# Substitutions in a helical minibinder against an SgcJ/EcaC family oxidoreductase

The surface this binder covers is mostly a set of exposed β-strands, together with a proline-rich loop near the target's C-terminus. It offers small side chains and accessible backbone, bordered by charged residues. The target is an SgcJ/EcaC family oxidoreductase from Alphaproteobacteria, and the binder is a helical protein of 89 residues.

Target sequence: MLTDRWFQIDTHSARPESSSSSDSSMGSEERAIRAVMASYNDALNSGSTDAALALYAEDGVFMPPYSQSAIGKEAVRRAYDKVFQELKFDVRFTIAELVVMAPDWAFVRTNSAGTTGHASTGRTTAEANQELFIFRKDGDGKWRIARYSFSPTNPPAA

Starting binder: SKKEEVLKELRVELRNAFITAYENDIKFAVDARFKVIGNRIEEYGIKVSKKDFEKFKKDYLEYVEKNELEAEEAFEELMKQLEEFLKKQ

Folding the sequences together gives this model.
């Protein structure tokens, strides 16, 4: 059913374990990246800078529209603090494509939609974006966001 | 009228967010859009009973699920039913 697809952990995570390390490793990598995407969605909806920051590589870059890039964890922390001071998200990400390009590099293209609450005005607005995440597998074996950029798919206010 | 103005604004504001969410989670899409609808109606000063609004939301959700509407058709149905709802207020 289309209504359940994006809330279900990818059925690849239910795949029987394989004795082949390459098969297990490939399925494990995709499952790990999907888990990071779910954690990012939760971090946004909880308004947690610590949770979001934990998902970034040490040299990660956050590239929101109409703003300078936030380069490295200190700048990324400040950017998310600023975002969460004003905005309350209730959004859902849908993975449009996930490509493991190399043993330690992947990209994920997503769409997102939901609502944003605005602290300064009390407004609730529709939220819709398209996103590109570049993931890197760090030395500790964890996939982290190396680069993240997004653009609104909602038209600008008139 | 205020009702015509809010409908014009909502058609633009809701469409892309609704379609994206609807294709993946109908209940979430409906819940999210009705939060925005409620907020905009309030901003325009249009009085709506909370009970009637929640009934409208439930009836709309049931309609689109029972009729298995595709996202764009469901959006046009939302706008149609919203116009009818506002006329009764």
């Amino acid at each position: 059913m289309l209504t359940d697809r994006w809330f279900q952990i990818d059925t690849h995570s239910a795949r029987p374990e394989s004795s082949s390390s390459s098969d297990s490793s490939m399925g494990s990598e995709e499952r790990a990246i999907r888990a990071v995407m779910a954690s990012y969605n939760d971090a946004l909806n909880s308004g947690s800078t610590d949770a979001a920051l934990a998902l970034y590589a040490e040299d990660g870059v956050f590239m929101p529209p109409y703003s300078q890039s936030a380069i490295g964890k200190e700048a990324v922390r400040r950017a998310y603090d600023k975002v969460f001071q004003e905005l309350k998200f209730d959004v859902r990400f849908t993975i449009a494509e996930l490509v493991v390009m190399a043993p330690d590099w992947a990209f994920v293209r997503t769409n997102s939609a939901g609502t944003t609450g605005h602290a300064s005005t009390g407004r609730t607005t529709a939220e819709a974006n398209q996103e590109l995440f570049i993931f890197r597998k760090d030395g500790d074996g964890k996939w982290r966001i190396a680069r993240y950029s997004f653009s609104p798919t909602n038209p600008p206010a008139a | 009228s205020k009702k015509e103005e809010v409908l014009k604004e909502l058609r633009v504001e809701l469409r892309n967010a609704f379609i994206t969410a609807y294709e993946n989670d109908i209940k979430f899409a409906v819940d999210a859009r009705f939060k925005v609808i409620g907020n905009r109606i309030e901003e325009y000063g249009i009085k709506v009973s909370k009970k009637d609004f929640e009934k409208f939301k439930k009836d709309y959700l049931e309609y689109v699920e029972k009729n298995e509407l595709e996202a764009e058709e469901a959006f046009e149905e939302l706008m149609k039913q919203l116009e009818e709802f506002l006329k009764k207020q």

All structures and effects on binding described here are computed, not measured.

The binder presents helices 1 and 2 and their connecting loop to the target. Each step makes one or more substitutions in the parent, meaning the best design so far, and is judged against it. Substitutions always refer to the binder.

## Step 1: E65K

Binder Glu65, in helix 3, has no stable contact with the target. Reversing its charge is predicted to be tolerated, with no real change. Lys65 makes no lasting contact either, which probably explains the indifference, and the parent stays.

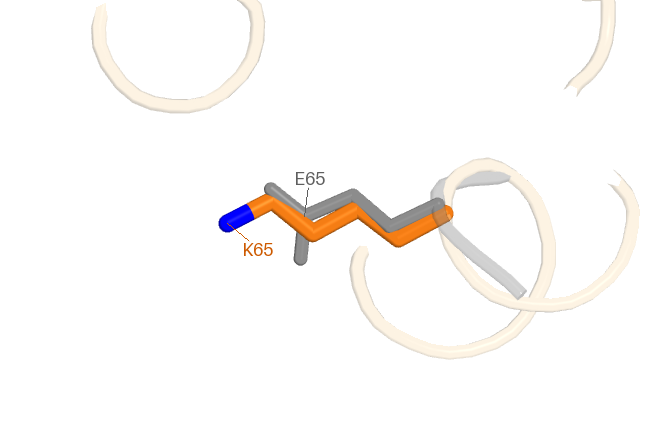
E65K, with no target residue near enough to draw; close-ups show old side chains in gray, new ones in orange and target residues in blue. Here and below, any dashes link polar atoms that lie close in one sampled model; the text counts only contacts that most of the models share.

## Step 2: V12F, T20Y and D25W

In binder helix 1, Val12 grazes target Pro155 and Thr20 rests on target Ala113, while Asp25 in the following loop forms a salt bridge with target Arg92. With all three made aromatic, the modelled interface deteriorates sharply, and the set is dropped.

The binder shifts, placing Phe12 on target Ala157 and Ala158, Tyr20 on target Thr153 and Pro155, and Trp25 on target Arg5. The salt bridge goes, as do the original hydrogen bonds of binder Glu13, Asn16 and Asn24. The added bulk seems incompatible with the original fit, though no one substitution can be blamed.

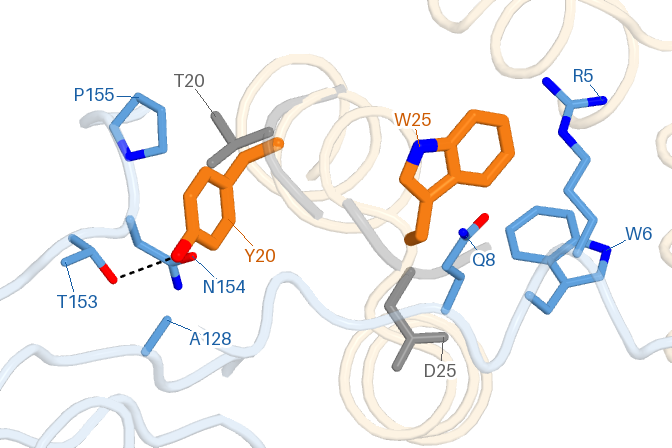
T20Y and D25W, with the old binder overlaid on the new pose, near target Arg5, Trp6, Thr153 and Pro155.

## Step 3: N24A, I26P and N39V

Binder Asn24 in helix 1 hydrogen-bonds to target Thr94. In helix 2, Ile26 has no persistent contact, and Asn39 lies against target Arg123 and Thr124, bonding to the latter's backbone. The variant is a far poorer predicted binder and is discarded.

No reliable pose emerges, so the new contacts are unknown. Losing side-chain hydrogen bonds and restricting the backbone with proline are both plausible causes.

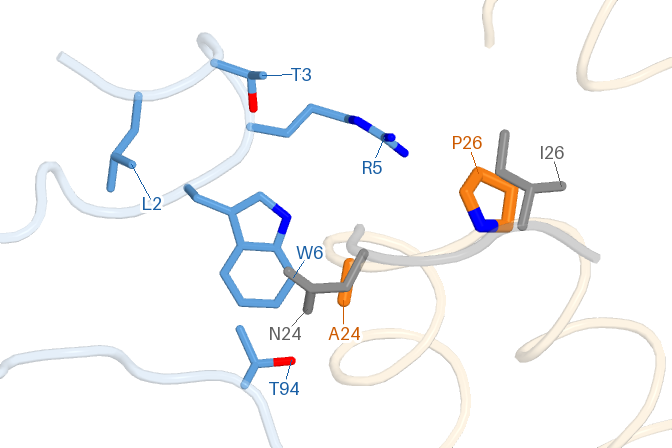
N24A and I26P, shown with target Arg5, Trp6 and Thr94.

## Step 4: Q81L

Binder Gln81 sits in helix 4 without engaging the target. Leucine here outperforms the parent in silico and is carried forward. It does not engage the target either, so contacts do not explain the gain. Better packing within the binder is one possibility.

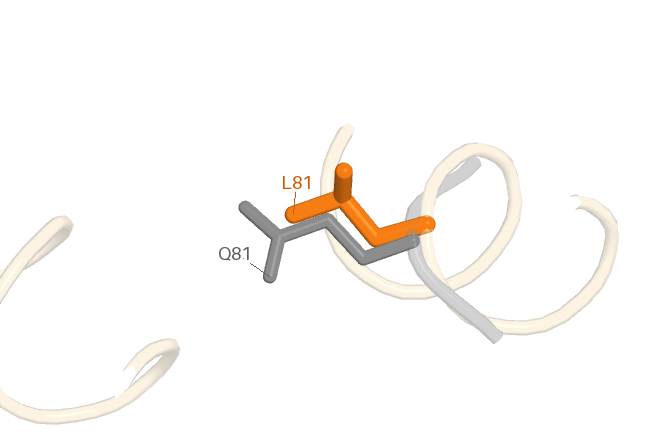
Q81L, with no target residue within drawing distance.

## Step 5: N39E

Binder Asn39 touches target Thr124 and hydrogen-bonds to its backbone. Replacing it with glutamate is computed to be unfavorable, so asparagine stays.

Glu39 keeps the backbone bond and adds one to the side chain of target Thr124. However, binder Val36 loses its packing against target Thr125 and Ala126, and binder Arg40 no longer packs against target Arg123. The new bond may come at the expense of how helix 2 sits on the strand.

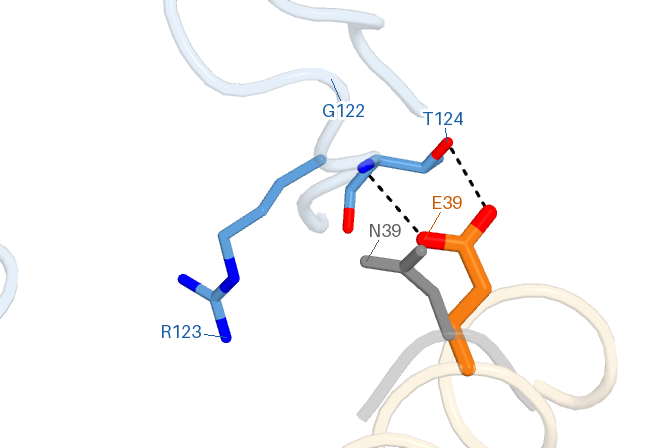
N39E beside target Gly122, Arg123 and Thr124.

## Step 6: F28L, R33I and S49D

In binder helix 2, Phe28 covers target Asp90, Val91, Arg92 and Gly114, and Arg33 hydrogen-bonds to the backbone of that glycine. Binder Ser49, in a loop, has no regular partner. The combination is predicted to be damaging and is not kept.

Leu28 reaches only target Arg92, and neither Ile33 nor Asp49 holds a contact. Reduced coverage at position 28 is a likely contributor, but this step does not isolate it.

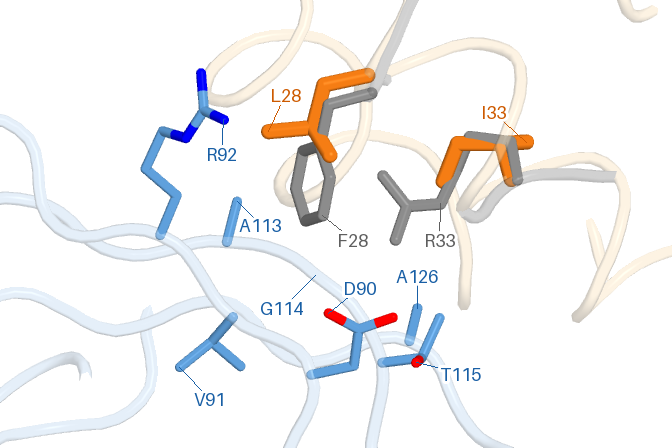
F28L and R33I, with target Asp90, Val91, Arg92 and Gly114.

## Step 7: V12F, R33I and N39Q

Binder Val12 only brushes target Pro155, while binder Arg33 and Asn39 bond to the target backbone at Gly114 and Thr124, respectively. The modelled interface improves, and all three substitutions enter the parent.

Phe12 now packs against target Pro155, a common pairing for an aromatic ring. Gln39 preserves the backbone bond and lies against target Arg123 and Thr124, whereas Ile33 has no stable contact. Binder Thr20 also gains packing on target Ser112, and binder Asn24 moves its packing from target Thr94 to Arg92. The new packing may outweigh the lost bond, but the credit belongs to the set.

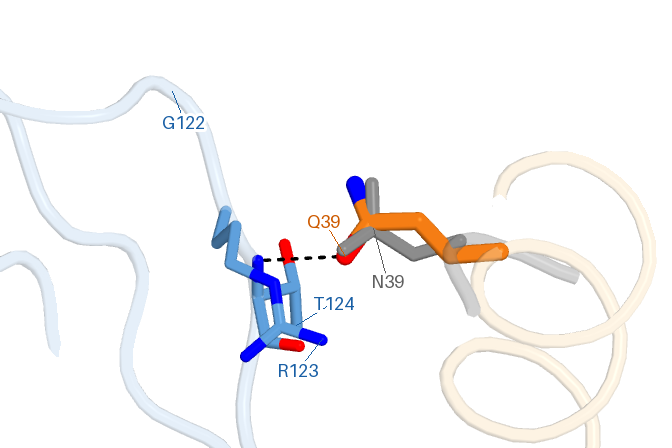
N39Q next to target Gly122, Arg123 and Thr124.

## Step 8: E9A, F28V and Q39D

Binder Glu9 in helix 1 forms a salt bridge with target Arg123. Binder Phe28 covers the patch around target Val91, and binder Gln39 engages target Arg123 and Thr124. This variant underperforms badly in silico, leaving the parent in place.

Ala9 loses the salt bridge, Val28 scarcely reaches target Arg92, and Asp39 retains only the backbone bond. Shortening all three side chains probably loosens several parts of the interface at once.

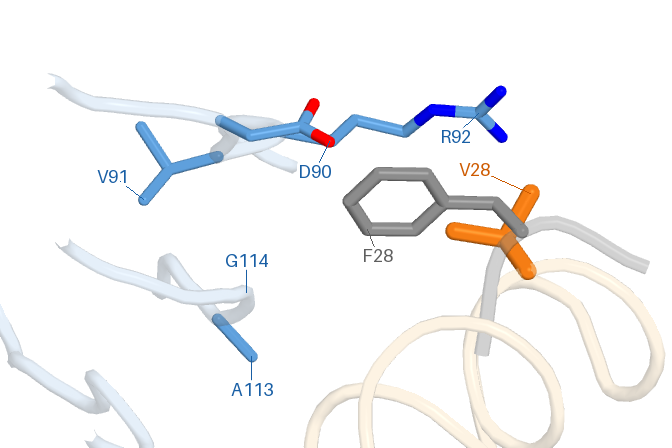
F28V, shown with target Asp90, Val91, Arg92, Ala113 and Gly114.

## Step 9: V64I

Binder Val64 in helix 3 makes no sustained contact. Isoleucine is computed to be neutral and is not adopted. It likewise stays off the target, and new packing between binder Lys35 and target Thr124 brings no evident benefit.

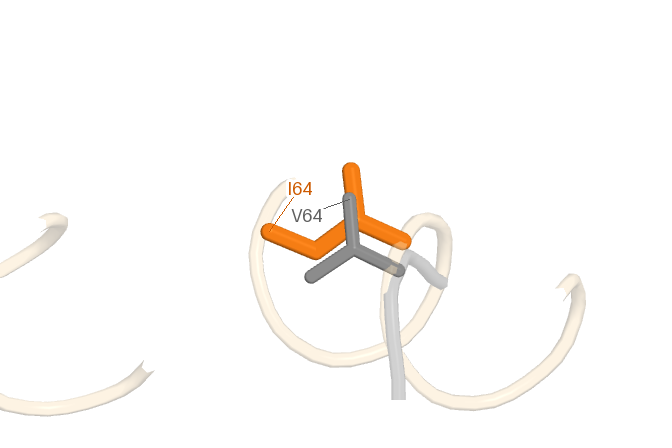
V64I, with no target residue close enough to appear.

## Step 10: A17E

Binder Ala17 in helix 1 lightly touches target Ala113, Ala126, Glu127, Ala128 and Asn154. Glutamate is predicted to be severely damaging, and alanine remains.

Glu17 presses against target Ala113, Gly114, Ala126 and Glu127, while binder Thr20 and Asn24 lose their packing on target Ser112 and Arg92. The likely problem is a larger, charged group forced into a tight space near another acid. Light contact on many sides can mean that a small residue already fills the available room.

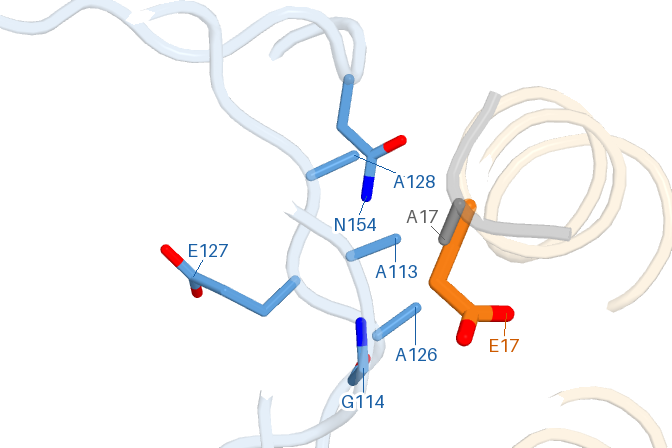
A17E among target Ala113, Gly114, Ala126, Glu127, Ala128 and Asn154.

## Step 11: T20H, F28Q and Q39T

Binder Thr20 rests on target Asn111, Ser112 and Ala113. Binder Phe28 spans target Asp90 to Arg92 and Gly114, and binder Gln39 bonds to target Thr124. The result is a much poorer predicted binder, which is set aside.

It cannot be placed on the target with confidence. Crowding at position 20, loss of the ring at 28 and shorter reach at 39 could each contribute.

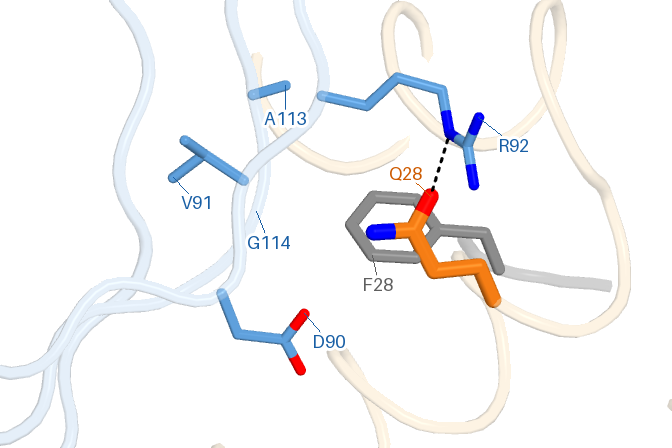
F28Q, drawn with target Asp90, Val91, Arg92 and Gly114.

## Step 12: F28K

Here binder Phe28, lying across target Asp90, Val91, Arg92 and Gly114, changes alone. The modelled interface deteriorates greatly, so phenylalanine is retained.

Lys28 finds no stable contact, the binder moves, and the salt bridge from binder Asp25 to target Arg92 breaks. Although target Asp90 might look like a partner for lysine, this patch appears to prefer a flat, nonpolar ring, which may also hold the neighboring salt bridge in register.

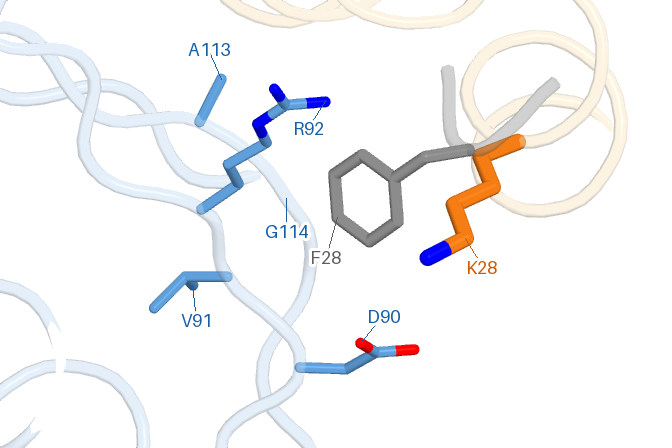
F28K, with target Asp90, Val91, Arg92, Ala113 and Gly114.

## Step 13: I33M and Q39N

Binder Ile33 has no steady partner, and binder Gln39 contacts target Arg123 and Thr124, including the backbone bond. The pair of substitutions is predicted to be advantageous and gives the new parent.

Met33 packs against target Gly114 and Ala126, while the restored Asn39 makes the same contacts as glutamine. Methionine's flexible, unbranched chain plausibly reaches a shallow surface that isoleucine misses, although its effect cannot be separated from the change at 39.

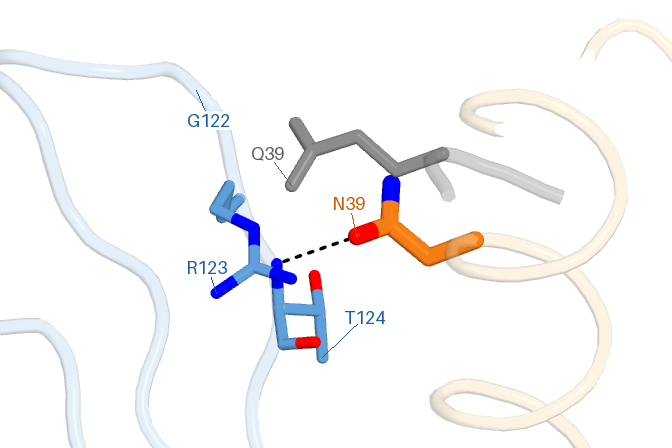
Q39N alongside target Gly122, Arg123 and Thr124.

## Step 14: V36N and E70D

Binder Val36 in helix 2 sits on target Thr125 and Ala126, while binder Glu70, in a loop, has no lasting contact. The change is computed to be strongly unfavorable and is rejected.

Asn36 touches only target Thr125, and Asp70 remains uninvolved. Binder Lys35 loses its salt bridge to target Asp90, and binder Asp25 and Asn39 lose some packing. A polar amide in a nonpolar contact is the likelier cause, though it is not tested alone.

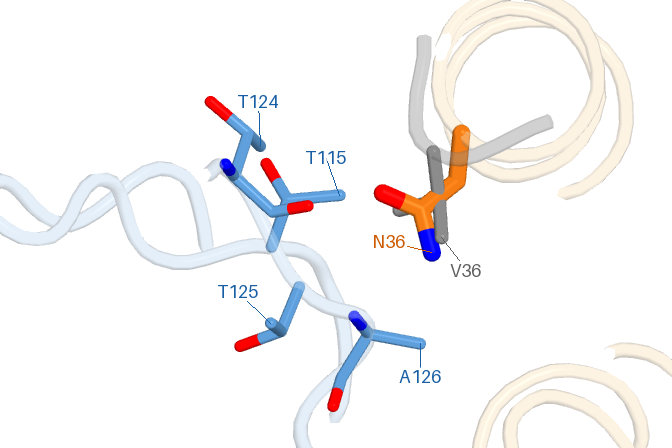
V36N near target Thr115, Thr124, Thr125 and Ala126.

## Step 15: E9W and D25L

Binder Glu9 and Asp25 form salt bridges with target Arg123 and Arg92, respectively. With both made hydrophobic, the design underperforms by a wide margin in silico, and the acids stay.

Trp9 makes no stable contact, and Leu25 merely skims target Arg92. Charge pairing is apparently given up with almost no packing in return.

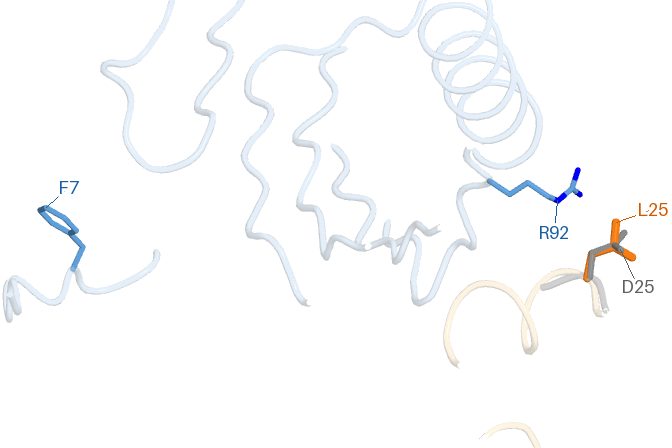
D25L with target Phe7 and Arg92.

## Step 16: F12V, E23K and N24S

In binder helix 1, Phe12 lies on target Pro155, Glu23 grazes target Trp6, and Asn24 touches target Arg92 while bonding to target Thr94. Together the substitutions are predicted to be tolerated, without a gain that would replace the parent.

Val12 only brushes the proline and Lys23 has no regular contact, but Ser24 keeps the bond to target Thr94. This suggests that the ring at 12 is dispensable in this setting and that a smaller polar residue can serve at 24.

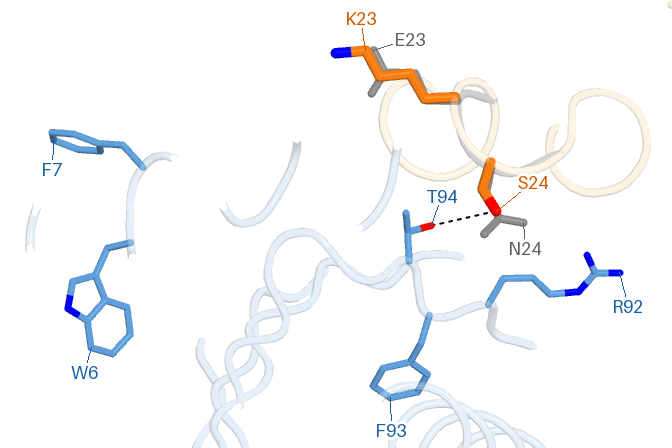
N24S and E23K near target Trp6, Arg92 and Thr94.

## Step 17: F12W

Binder Phe12, which rests against target Pro155, becomes tryptophan. Predicted binding is essentially unchanged, and the parent stands.

Trp12 extends over target Pro155, Pro156 and Ala157 and hydrogen-bonds to the Pro156 backbone. These extra contacts may be worth little because the end of the target chain could be mobile.

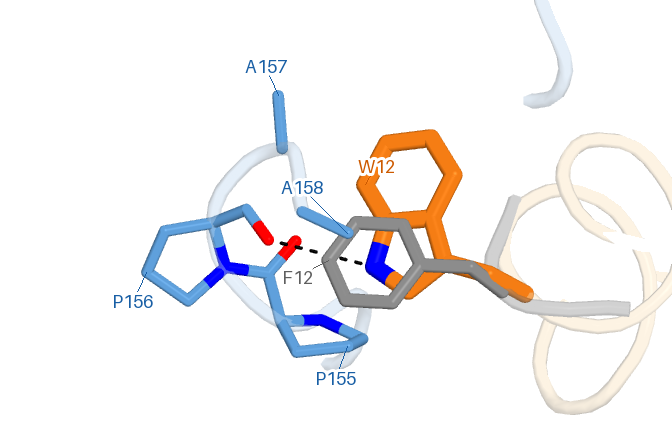
F12W beside target Pro155, Pro156, Ala157 and Ala158.

## Step 18: F12Y and N24L

Binder Phe12 contacts target Pro155, and binder Asn24 combines packing on target Arg92 with a hydrogen bond to target Thr94. The variant is a poorer predicted binder and is not carried forward.

Tyr12 still meets the proline and Leu24 still meets the arginine, but the hydrogen bond is gone. Binder Thr20, Asp25 and Met33 also lose some packing, although binder Phe28 gains target Ala113. Given the tolerance seen at 12, the change at 24 is the more probable cause.

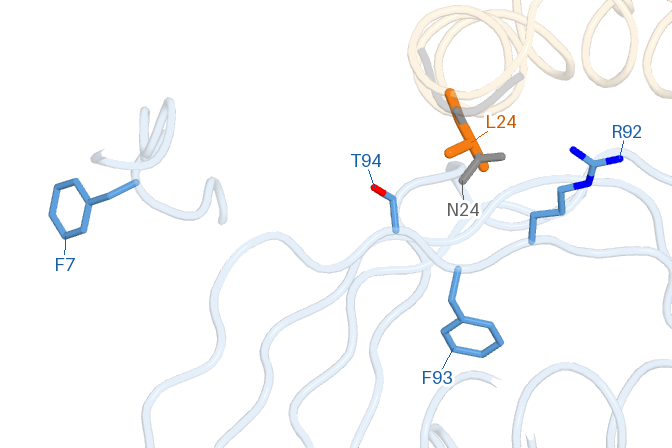
N24L with target Phe7, Arg92, Phe93 and Thr94.

## The resulting design

The best design is the parent produced in step 13. It differs from the start by V12F, R33M and Q81L, is a far better predicted binder, and has a confidently modelled interface.

Final binder: SKKEEVLKELRFELRNAFITAYENDIKFAVDAMFKVIGNRIEEYGIKVSKKDFEKFKKDYLEYVEKNELEAEEAFEELMKLLEEFLKKQ

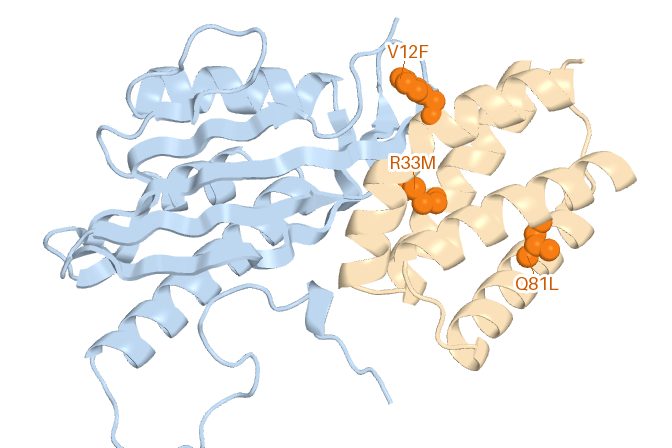
The final complex, with the target in pale blue, the binder in pale orange and side chains that differ from the start as orange spheres.

## What this target wants from a binder

The predictions favor a close, largely nonpolar fit over the target's strands. The clearest evidence comes from single substitutions, which support the binder's Phe28 over target Asp90 to Arg92 and Gly114, and its small Ala17 facing target Ala113 and Ala126. Combined substitutions also point to binder Val36 on target Thr125 and Ala126, a flexible hydrophobic Met33, and a compact Thr20.

Around that center, they favor matched polar groups. These are acids at binder positions 9 and 25 opposite target Arg123 and Arg92, asparagine or serine at 24 for target Thr94, and a neutral amide at 39 for the backbone of target Thr124. Binder position 12 accepts hydrophobic side chains of several sizes, and binder Leu81 is favored for reasons the contacts do not reveal.

The predictions argue against glutamate at binder position 17, smaller or polar replacements for the ring at 28, acids at 39, and trading salt bridges for hydrophobic bulk. An added contact is not enough to improve predicted binding, particularly when neighboring contacts are lost to make it.